# Shaping a minibinder for a Pradovirus rhodanese domain

How can a small protein grip a surface where oily patches lie among charged side chains? Burying hydrocarbon is favorable, but every polar group covered along with it needs a new partner to replace water. The rhodanese domain-containing protein from Pradovirus poses this problem across several helices and the edge of a β-sheet.

Target sequence: MIHDNSAIHDARLSEIAAMLKEQGFKNVGIFKSGSAYYGRENPPDYDIVVRLLNCNLSNWIGLMKDLGWSDCAEDAGCIPIGGDGRTPGYGQVWCSVRKDDVNIIATTEDVWFYREQAATELVRKFASEEGEPLPKEEVIELFRLVRDGKEAG

Starting binder, with 71 residues: DLFDELEALIAEEKDDDGFSVDADRPRIPSVLLRIALQDLPEIKARADSGEDVSAPYKRVVARLERASESL

Every structure and binding outcome here is computed, and none comes from experiment. Each design is compared with the working design, the best so far.

## Isoleucine 28 to glutamine, tyrosine 57 to methionine

How does predicted binding shift, if at all, with these substitutions? It shifts sharply downward.

Ile28, in the binder's second helix, rests against the target's Glu121, while Tyr57, in the fourth, covers Glu141 and Leu145. The variant cannot be placed reliably. Losing nonpolar surface on two helices may be responsible, but there are no new contacts to judge from.

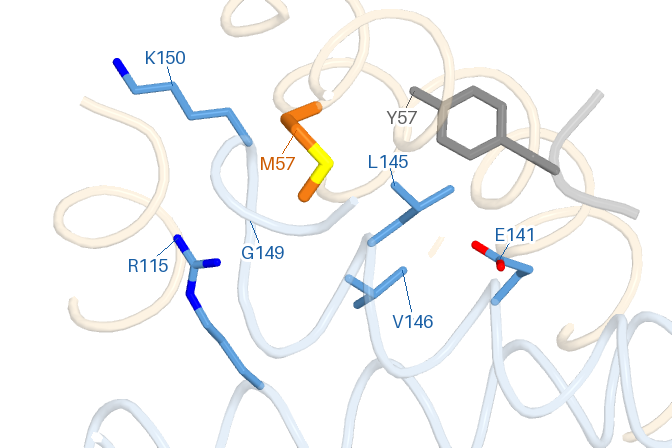
Tyrosine 57 to methionine, laid onto the earlier pose near Glu141 and Leu145, with the old side chain gray, the new one orange and target residues blue. Only one of the repeated predictions is pictured each time, with dashes for its possible hydrogen bonds; the description keeps to bonds found in a majority of the models.

## Glycine 18 to leucine, valine 21 to tyrosine

Do these two loop substitutions hurt or help predicted binding? They hurt.

Leu18 gains contact with the target's Ala17 and Val28, but Tyr21 turns toward Glu121, leaving the Leu13 and Ile30 patch that valine covers. Between them, the binder's Ser20 loses its backbone hydrogen bonds to the target's strand edge. The extra bulk probably disturbs that pairing.

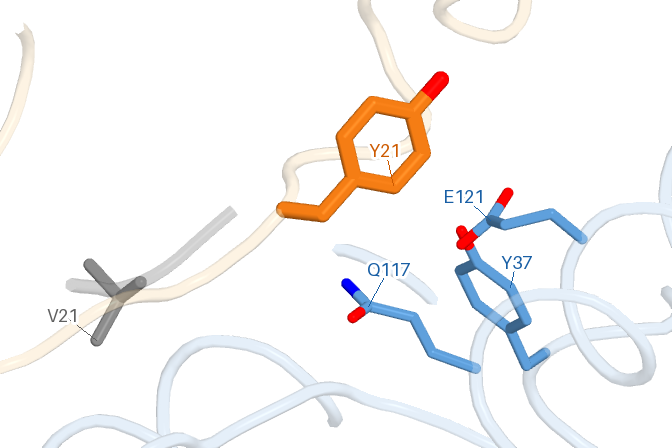
Valine 21 to tyrosine, with the target's Tyr37, Gln117 and Glu121.

## Glycine 18 to serine, leucine 64 to phenylalanine

Is predicted binding increased, decreased or unchanged here? It is decreased.

Ser18 only grazes the target's Asn27. On the fourth helix, Phe64 trades the target's Phe126 for Leu122 and Leu145, while the binder's distant Phe3 and Leu6 lose Tyr114. The ring may unsettle the helices, or the loop may need glycine's flexibility.

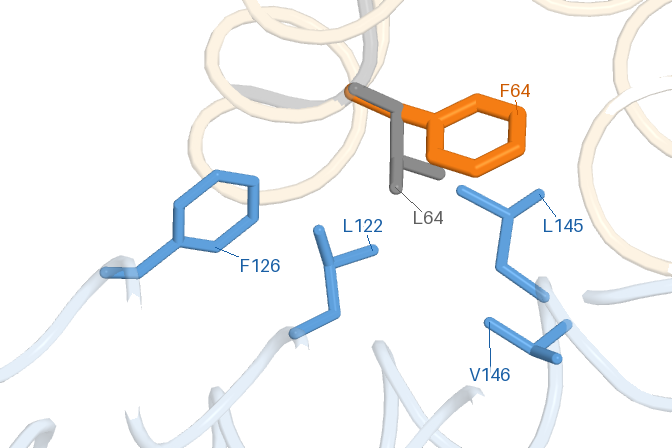
Leucine 64 to phenylalanine, with the target's Leu122, Phe126 and Leu145.

## Alanine 23 to glutamine, valine 53 to isoleucine

Which way does this pair move predicted binding, if either? It stays about level.

Neither original loop residue touches the target steadily. Gln23 reaches the target's Lys32 without hydrogen bonding, and Ile53 brushes Ala152. Lost packing by the binder's Glu7 and Glu42 may offset these small gains.

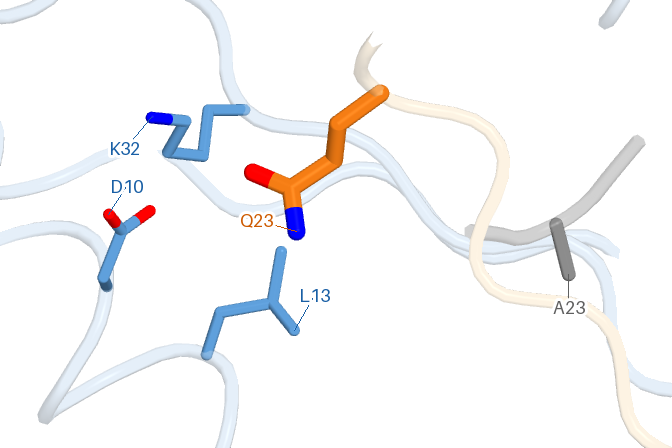
Alanine 23 to glutamine, with the target's Asp10, Leu13 and Lys32.

## Leucine 32 to phenylalanine, glutamate 42 to isoleucine

Does this pair help or hurt in the model? It hurts badly.

The binder's Leu32, on the second helix, sits against the target's Gln117, Ala118 and Glu121. Phenylalanine lies against Val111, Tyr114 and Arg115 instead, and the pose shifts, taking the first helix's Phe3 and Leu6 off Tyr114. Ile42, in the third helix, retains little of glutamate's contact with the target's Lys150. The ring may fit leucine's spot poorly.

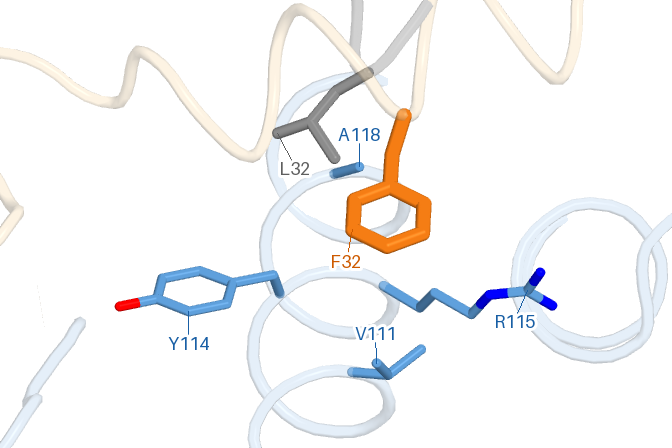
Leucine 32 to phenylalanine, with the target's Val111, Tyr114, Arg115 and Ala118.

## Alanine 23 to glutamine, proline 29 to asparagine

Would you class predicted binding as increased, decreased or unchanged? It is increased, and this becomes the working design.

Gln23 now nestles against the target's Phe31, Lys32 and Tyr37, hydrogen bonding to the Lys32 backbone, Tyr37 and Glu121. An amide both donates and accepts, which suits these partners. Asn29, in the second helix, hardly reaches the target. Since Gln23 brings no gain when paired with Ile53, replacing the rigid proline may be what lets it settle.

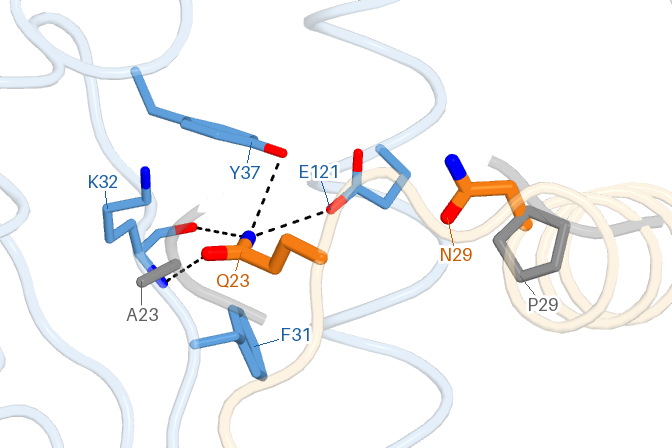
Alanine 23 to glutamine and proline 29 to asparagine, with the target's Phe31, Lys32, Tyr37 and Glu121.

## Leucine 6 to valine, glutamate 7 to lysine

Does predicted binding shift with these first-helix substitutions? Not appreciably.

Val6 keeps leucine's contact with the target's Tyr114. Lys7 leans on that ring, which glutamate only skims, and forms a salt bridge with Asp110. An exposed ion pair competes with water, which may explain the lack of gain.

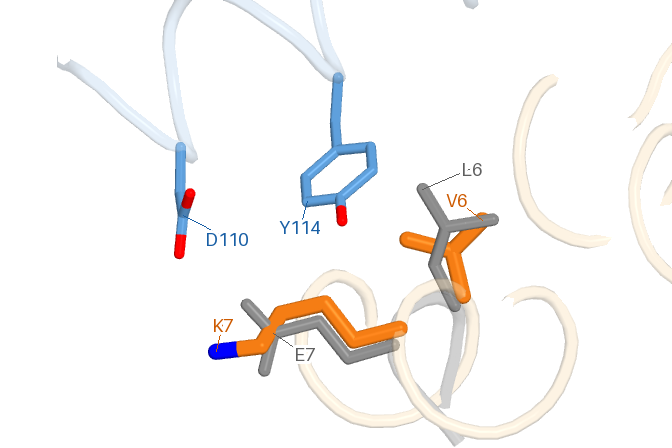
Leucine 6 to valine and glutamate 7 to lysine, with the target's Asp110 and Tyr114.

## Phenylalanine 19 to glutamine, proline 56 to serine

Are these substitutions expected to hurt or help binding? They hurt.

The binder's Phe19 reaches from the loop into a pocket formed by the target's Ala17, Leu20, Lys21, Phe25, Lys26, Val28 and Ile30. Polar glutamine scarcely engages it, and the binder's Asp15 and Asp17 lose salt bridges nearby. Ser56, on the fourth helix, keeps proline's contact with the target's Glu137, so the vacated pocket is the likelier cause.

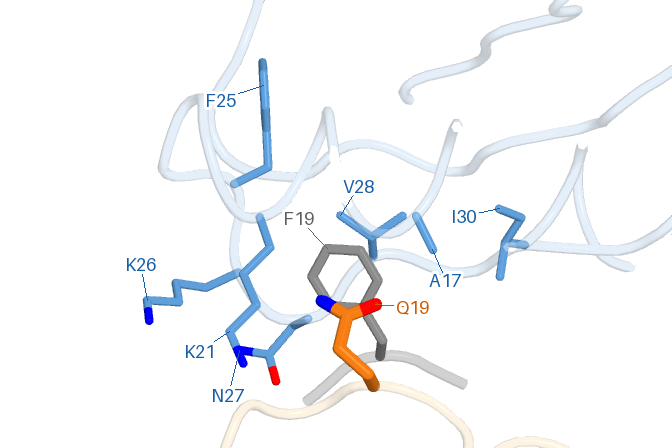
Phenylalanine 19 to glutamine, with the target's Ala17, Lys21, Phe25 and Val28.

## Lysine 14 to serine, serine 20 to isoleucine

Does computed binding rise, fall or hold with this pair? It falls.

Position 14 gives up only a glancing contact with the target's Asn27. Ile20, however, lacks serine's backbone hydrogen bonds to Val28 and Ile30, and the binder's neighboring Phe19 loses part of its pocket. A side chain can plausibly spoil backbone pairing by changing how a loop lies.

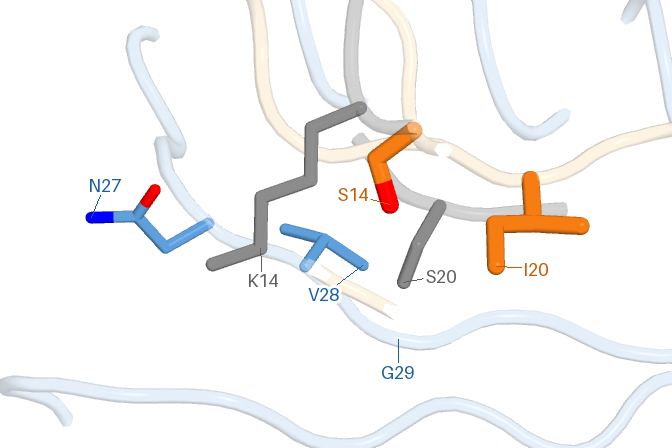
Serine 20 to isoleucine and lysine 14 to serine, with the target's Asn27, Val28 and Gly29.

## Leucine 32 to serine, arginine 46 to methionine

What shift, if any, is predicted for this variant's binding? A steep drop.

Serine removes most of the hydrocarbon that meets the target's Gln117 and Ala118. Methionine, in the third helix, cannot reproduce arginine's hydrogen bond to the target's Lys150 backbone. No dependable pose emerges, and either loss could contribute.

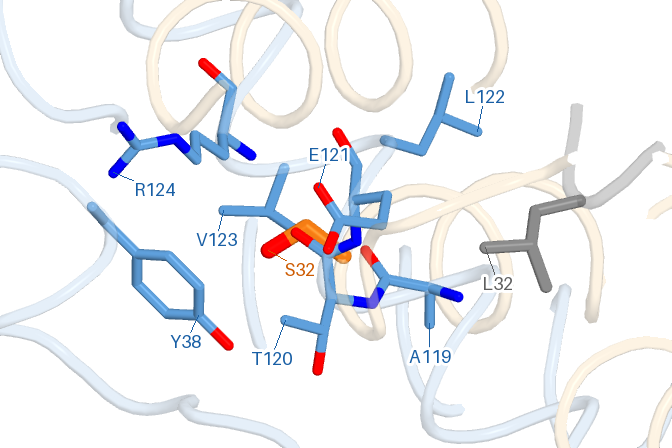
Leucine 32 to serine, laid onto the earlier pose near the target's Ala119, Glu121 and Leu122.

## Phenylalanine 19 to leucine, valine 60 to tyrosine

Do these substitutions help or hurt modelled binding? They hurt severely.

Leu19 is nonpolar but reaches only the target's Ala17 and Val28. On the fourth helix, Tyr60 keeps valine's contacts with Glu138 and Leu142, adding Phe126 and a hydrogen bond to Glu138. Yet the pose shifts, and the binder's Phe3 loses its contacts. An underfilled pocket and a crowded helix face are both plausible causes.

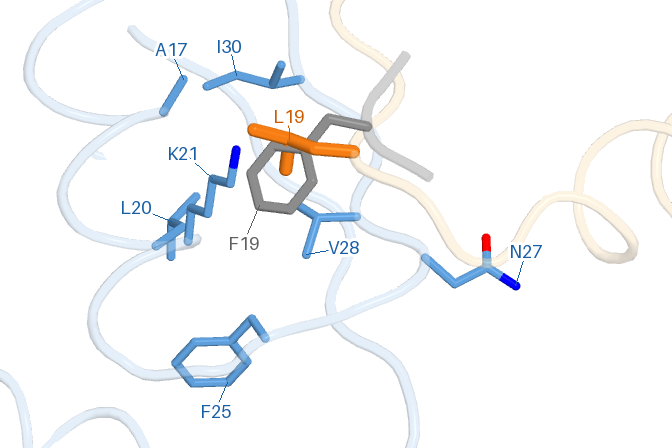
Phenylalanine 19 to leucine, with the target's Ala17, Leu20, Phe25 and Val28.

## Alanine 36 to serine, arginine 63 to aspartate

Is binding expected to increase, decrease or remain unchanged? It decreases greatly.

Ser36, on the second helix, stays against the target's Val146 and hydrogen bonds to its backbone. On the fourth helix, Arg63 lies along the target's Phe126 and Leu134 and pairs with Glu130 and Glu138. Aspartate loses both salt bridges and, although it finds Lys125, sits near Glu129. Negative charge probably suits this acidic patch poorly.

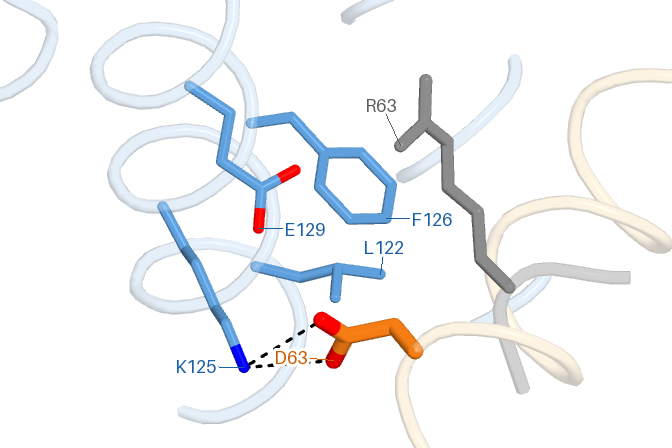
Arginine 63 to aspartate, with the target's Lys125, Phe126 and Glu129.

## Isoleucine 35 to arginine, arginine 63 to phenylalanine

How does the binding prediction shift with this pair? Far downward.

Arg35, in the second helix, abandons isoleucine's contact with the target's Ala118. Phe63 still touches the target's Phe126 but cannot form salt bridges. Both replacements for Arg63 thus forfeit its charge pairing, suggesting that packing alone is insufficient, though neither is tested singly.

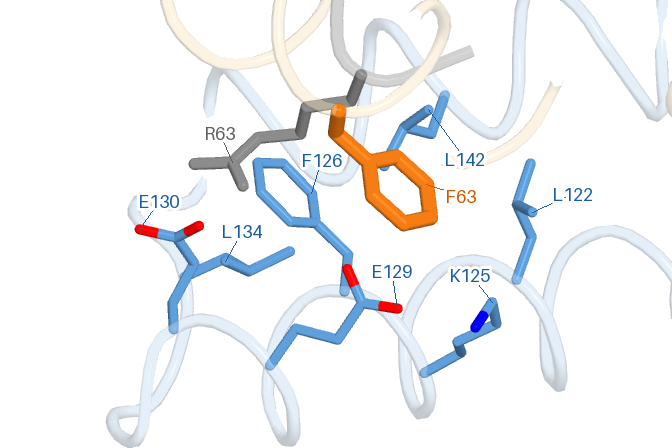
Arginine 63 to phenylalanine, with the target's Phe126, Glu130 and Leu134.

## Phenylalanine 3 to lysine, leucine 6 to asparagine

Is binding predicted to suffer or benefit from these substitutions? It suffers heavily.

The binder's Phe3 spreads over the target's Val111, Tyr114 and Arg115, whereas lysine only brushes Asp110 and Val111. Asn6 still meets Tyr114, but with a polar group. The first helix appears to need a hydrophobic face here.

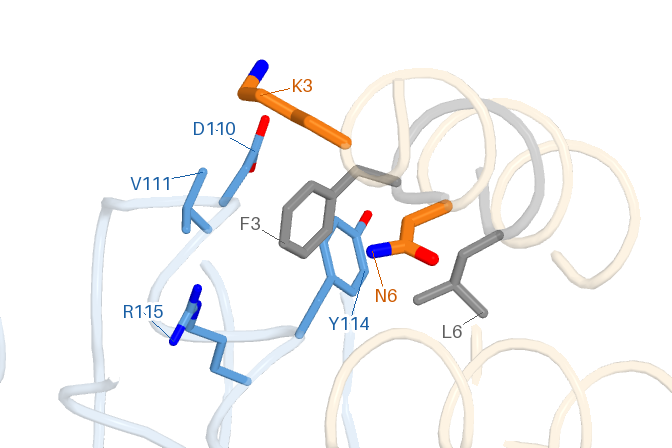
Phenylalanine 3 to lysine and leucine 6 to asparagine, with the target's Val111, Tyr114 and Arg115.

## Leucine 32 to tyrosine, aspartate 39 to glutamate

Is modelled binding higher, lower or the same with these substitutions? Much lower.

Tyr32 keeps contact with the target's Gln117 and Ala118, adding Glu121 and a hydrogen bond to Gln117, so its contacts do not explain the drop. Glu39, in the loop after the second helix, loses aspartate's salt bridge to the target's Arg115 and hydrogen bond to the Lys150 backbone. One extra methylene may misplace the same charge.

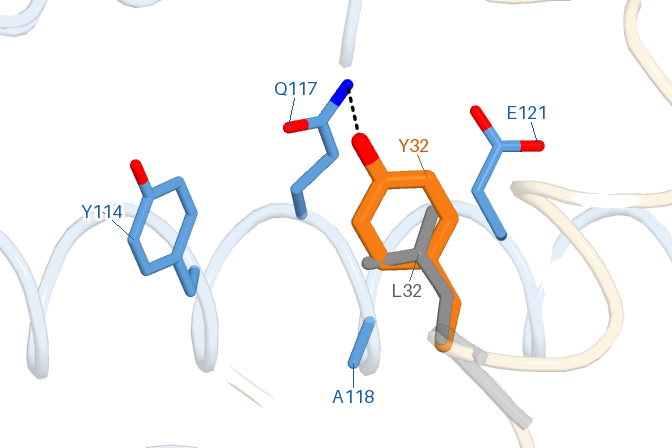
Leucine 32 to tyrosine, with the target's Gln117, Ala118 and Glu121.

## Aspartate 22 to glutamate, aspartate 24 to serine

Do these loop substitutions shift predicted binding? Hardly at all.

Both aspartates make only marginal contacts. Glu22 has no steady partner, while Ser24 gains a hydrogen bond to the target's Tyr37. These positions seem peripheral enough to tolerate change.

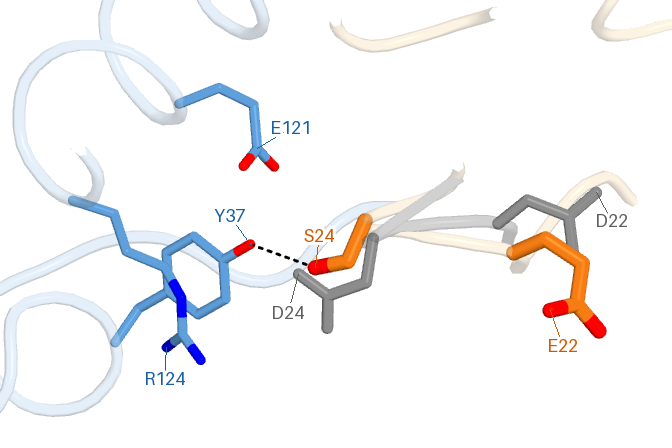
Aspartate 22 to glutamate and aspartate 24 to serine, with the target's Tyr37, Glu121 and Arg124.

## Phenylalanine 19 to isoleucine, aspartate 22 to glutamate

Does this combination hurt or help computed binding? It hurts.

Ile19 retains only the target's Lys21 from the pocket, and new backbone hydrogen bonds from the binder's Gly18 and Glu22 do not compensate. Because Glu22 is tolerated alongside Ser24, the missing ring is the stronger suspect. Glutamine, leucine and isoleucine all leave much of this pocket untouched.

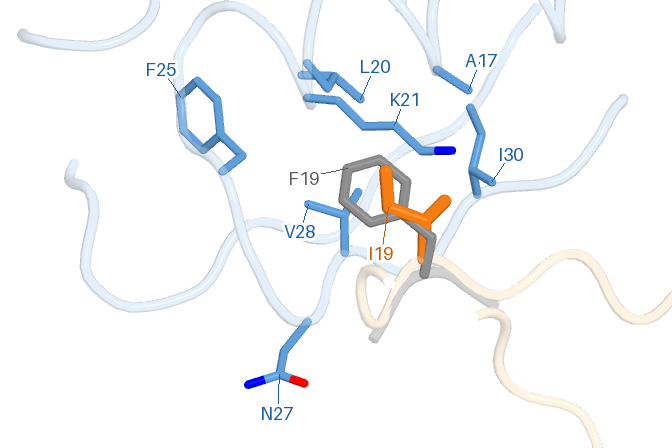
Phenylalanine 19 to isoleucine, with the target's Leu20, Lys21, Phe25 and Val28.

## Leucine 40 to serine, leucine 64 to arginine

Would predicted binding be increased, decreased or unchanged by this pair? It is increased, and both substitutions join the working design.

Leu40, in a loop, has no steady target contact, whereas serine hydrogen bonds to the target's Asp148. Arg64 exchanges the target's Leu122 and Phe126 for Leu142 and Leu145, presumably using its hydrocarbon stem. The binder's Ala36 and Leu37 now cover Leu122, and Leu33 reaches Lys125, although Asp39 loses its salt bridge. The benefit may lie in this broader repacking, and neither substitution can be credited alone.

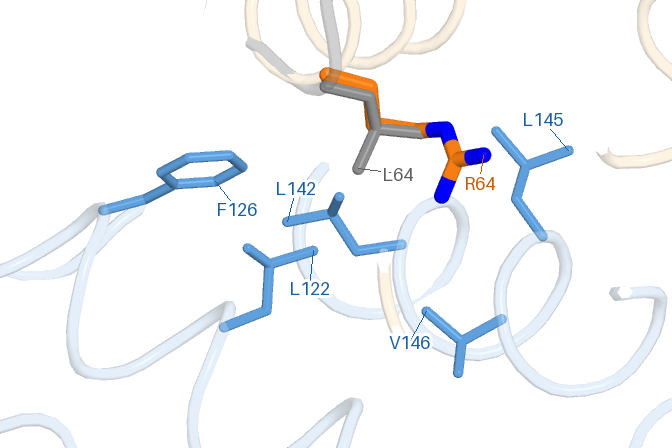
Leucine 64 to arginine, with the target's Leu122, Phe126, Leu142 and Leu145.

## Phenylalanine 3 to tyrosine, aspartate 39 to glutamine

Where does predicted binding move with these substitutions, if anywhere? Sharply downward.

Tyr3 keeps the target's Val111 and Tyr114 but replaces packing against Arg115 with a hydrogen bond. Gln39 trades backbone pairing with Lys150 for bonds to Arg115 and the Val146 backbone. Meanwhile, the binder's Gln38 loses its own bond to Arg115, and Ala36 and Leu37 lose some packing. The new bonds may come at the expense of a better arrangement.

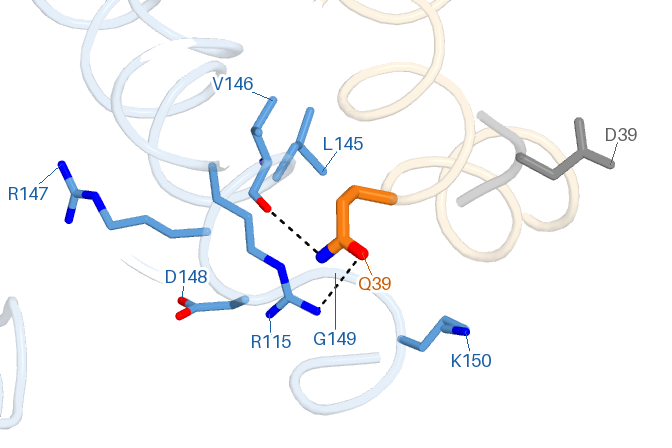
Aspartate 39 to glutamine, with the target's Arg115, Val146 and Lys150.

## What this target wants

The best design carries alanine 23 to glutamine, proline 29 to asparagine, leucine 40 to serine and leucine 64 to arginine. It has a confidently modelled interface and is predicted to bind far better than the start.

Final sequence: DLFDELEALIAEEKDDDGFSVDQDRPRINSVLLRIALQDSPEIKARADSGEDVSAPYKRVVARRERASESL

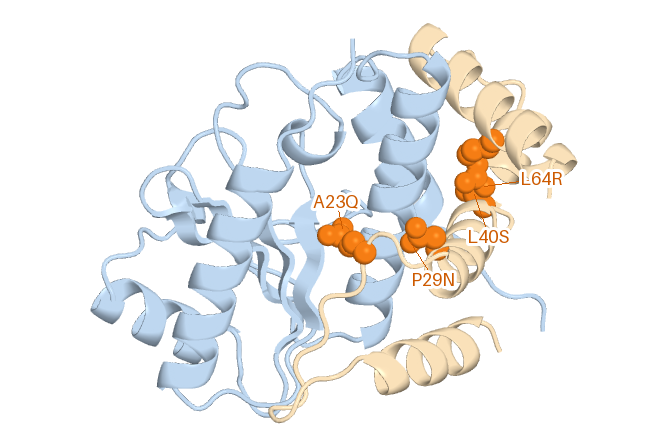
The final complex, with the target pale blue, the binder pale orange and side chains that differ from the start as orange spheres.

Because substitutions come in pairs, preferences at single positions remain inferences. Along the binder's long loop, the predictions favor Phe19 filling the hydrophobic pocket, Gly18, Ser20 and Val21 preserving the backbone pairing with the target's strand, and Gln23, accompanied by Asn29, supplying an amide to the target's Lys32, Tyr37 and Glu121.

On the binder's helices, they favor Phe3 and a nonpolar residue 6 against the target's Tyr114, Leu32 and Ile35 against Ala118, and compact Val60 against Leu142 with Tyr57 beside it. The binder's Arg63 supplies positive charge for the target's Glu130 and Glu138. Short, polar Asp39 and Ser40 suit the target's loop from Asp148 to Lys150, with Ser40 favored together with Arg64.

The predictions argue against smaller side chains at binder position 19, added bulk at 18, 20, 21 or 60, replacing Leu32 with a ring or serine, lengthening Asp39, and removing the charge of Arg63. They favor keeping these anchors and adding polar contacts where they leave the packing intact.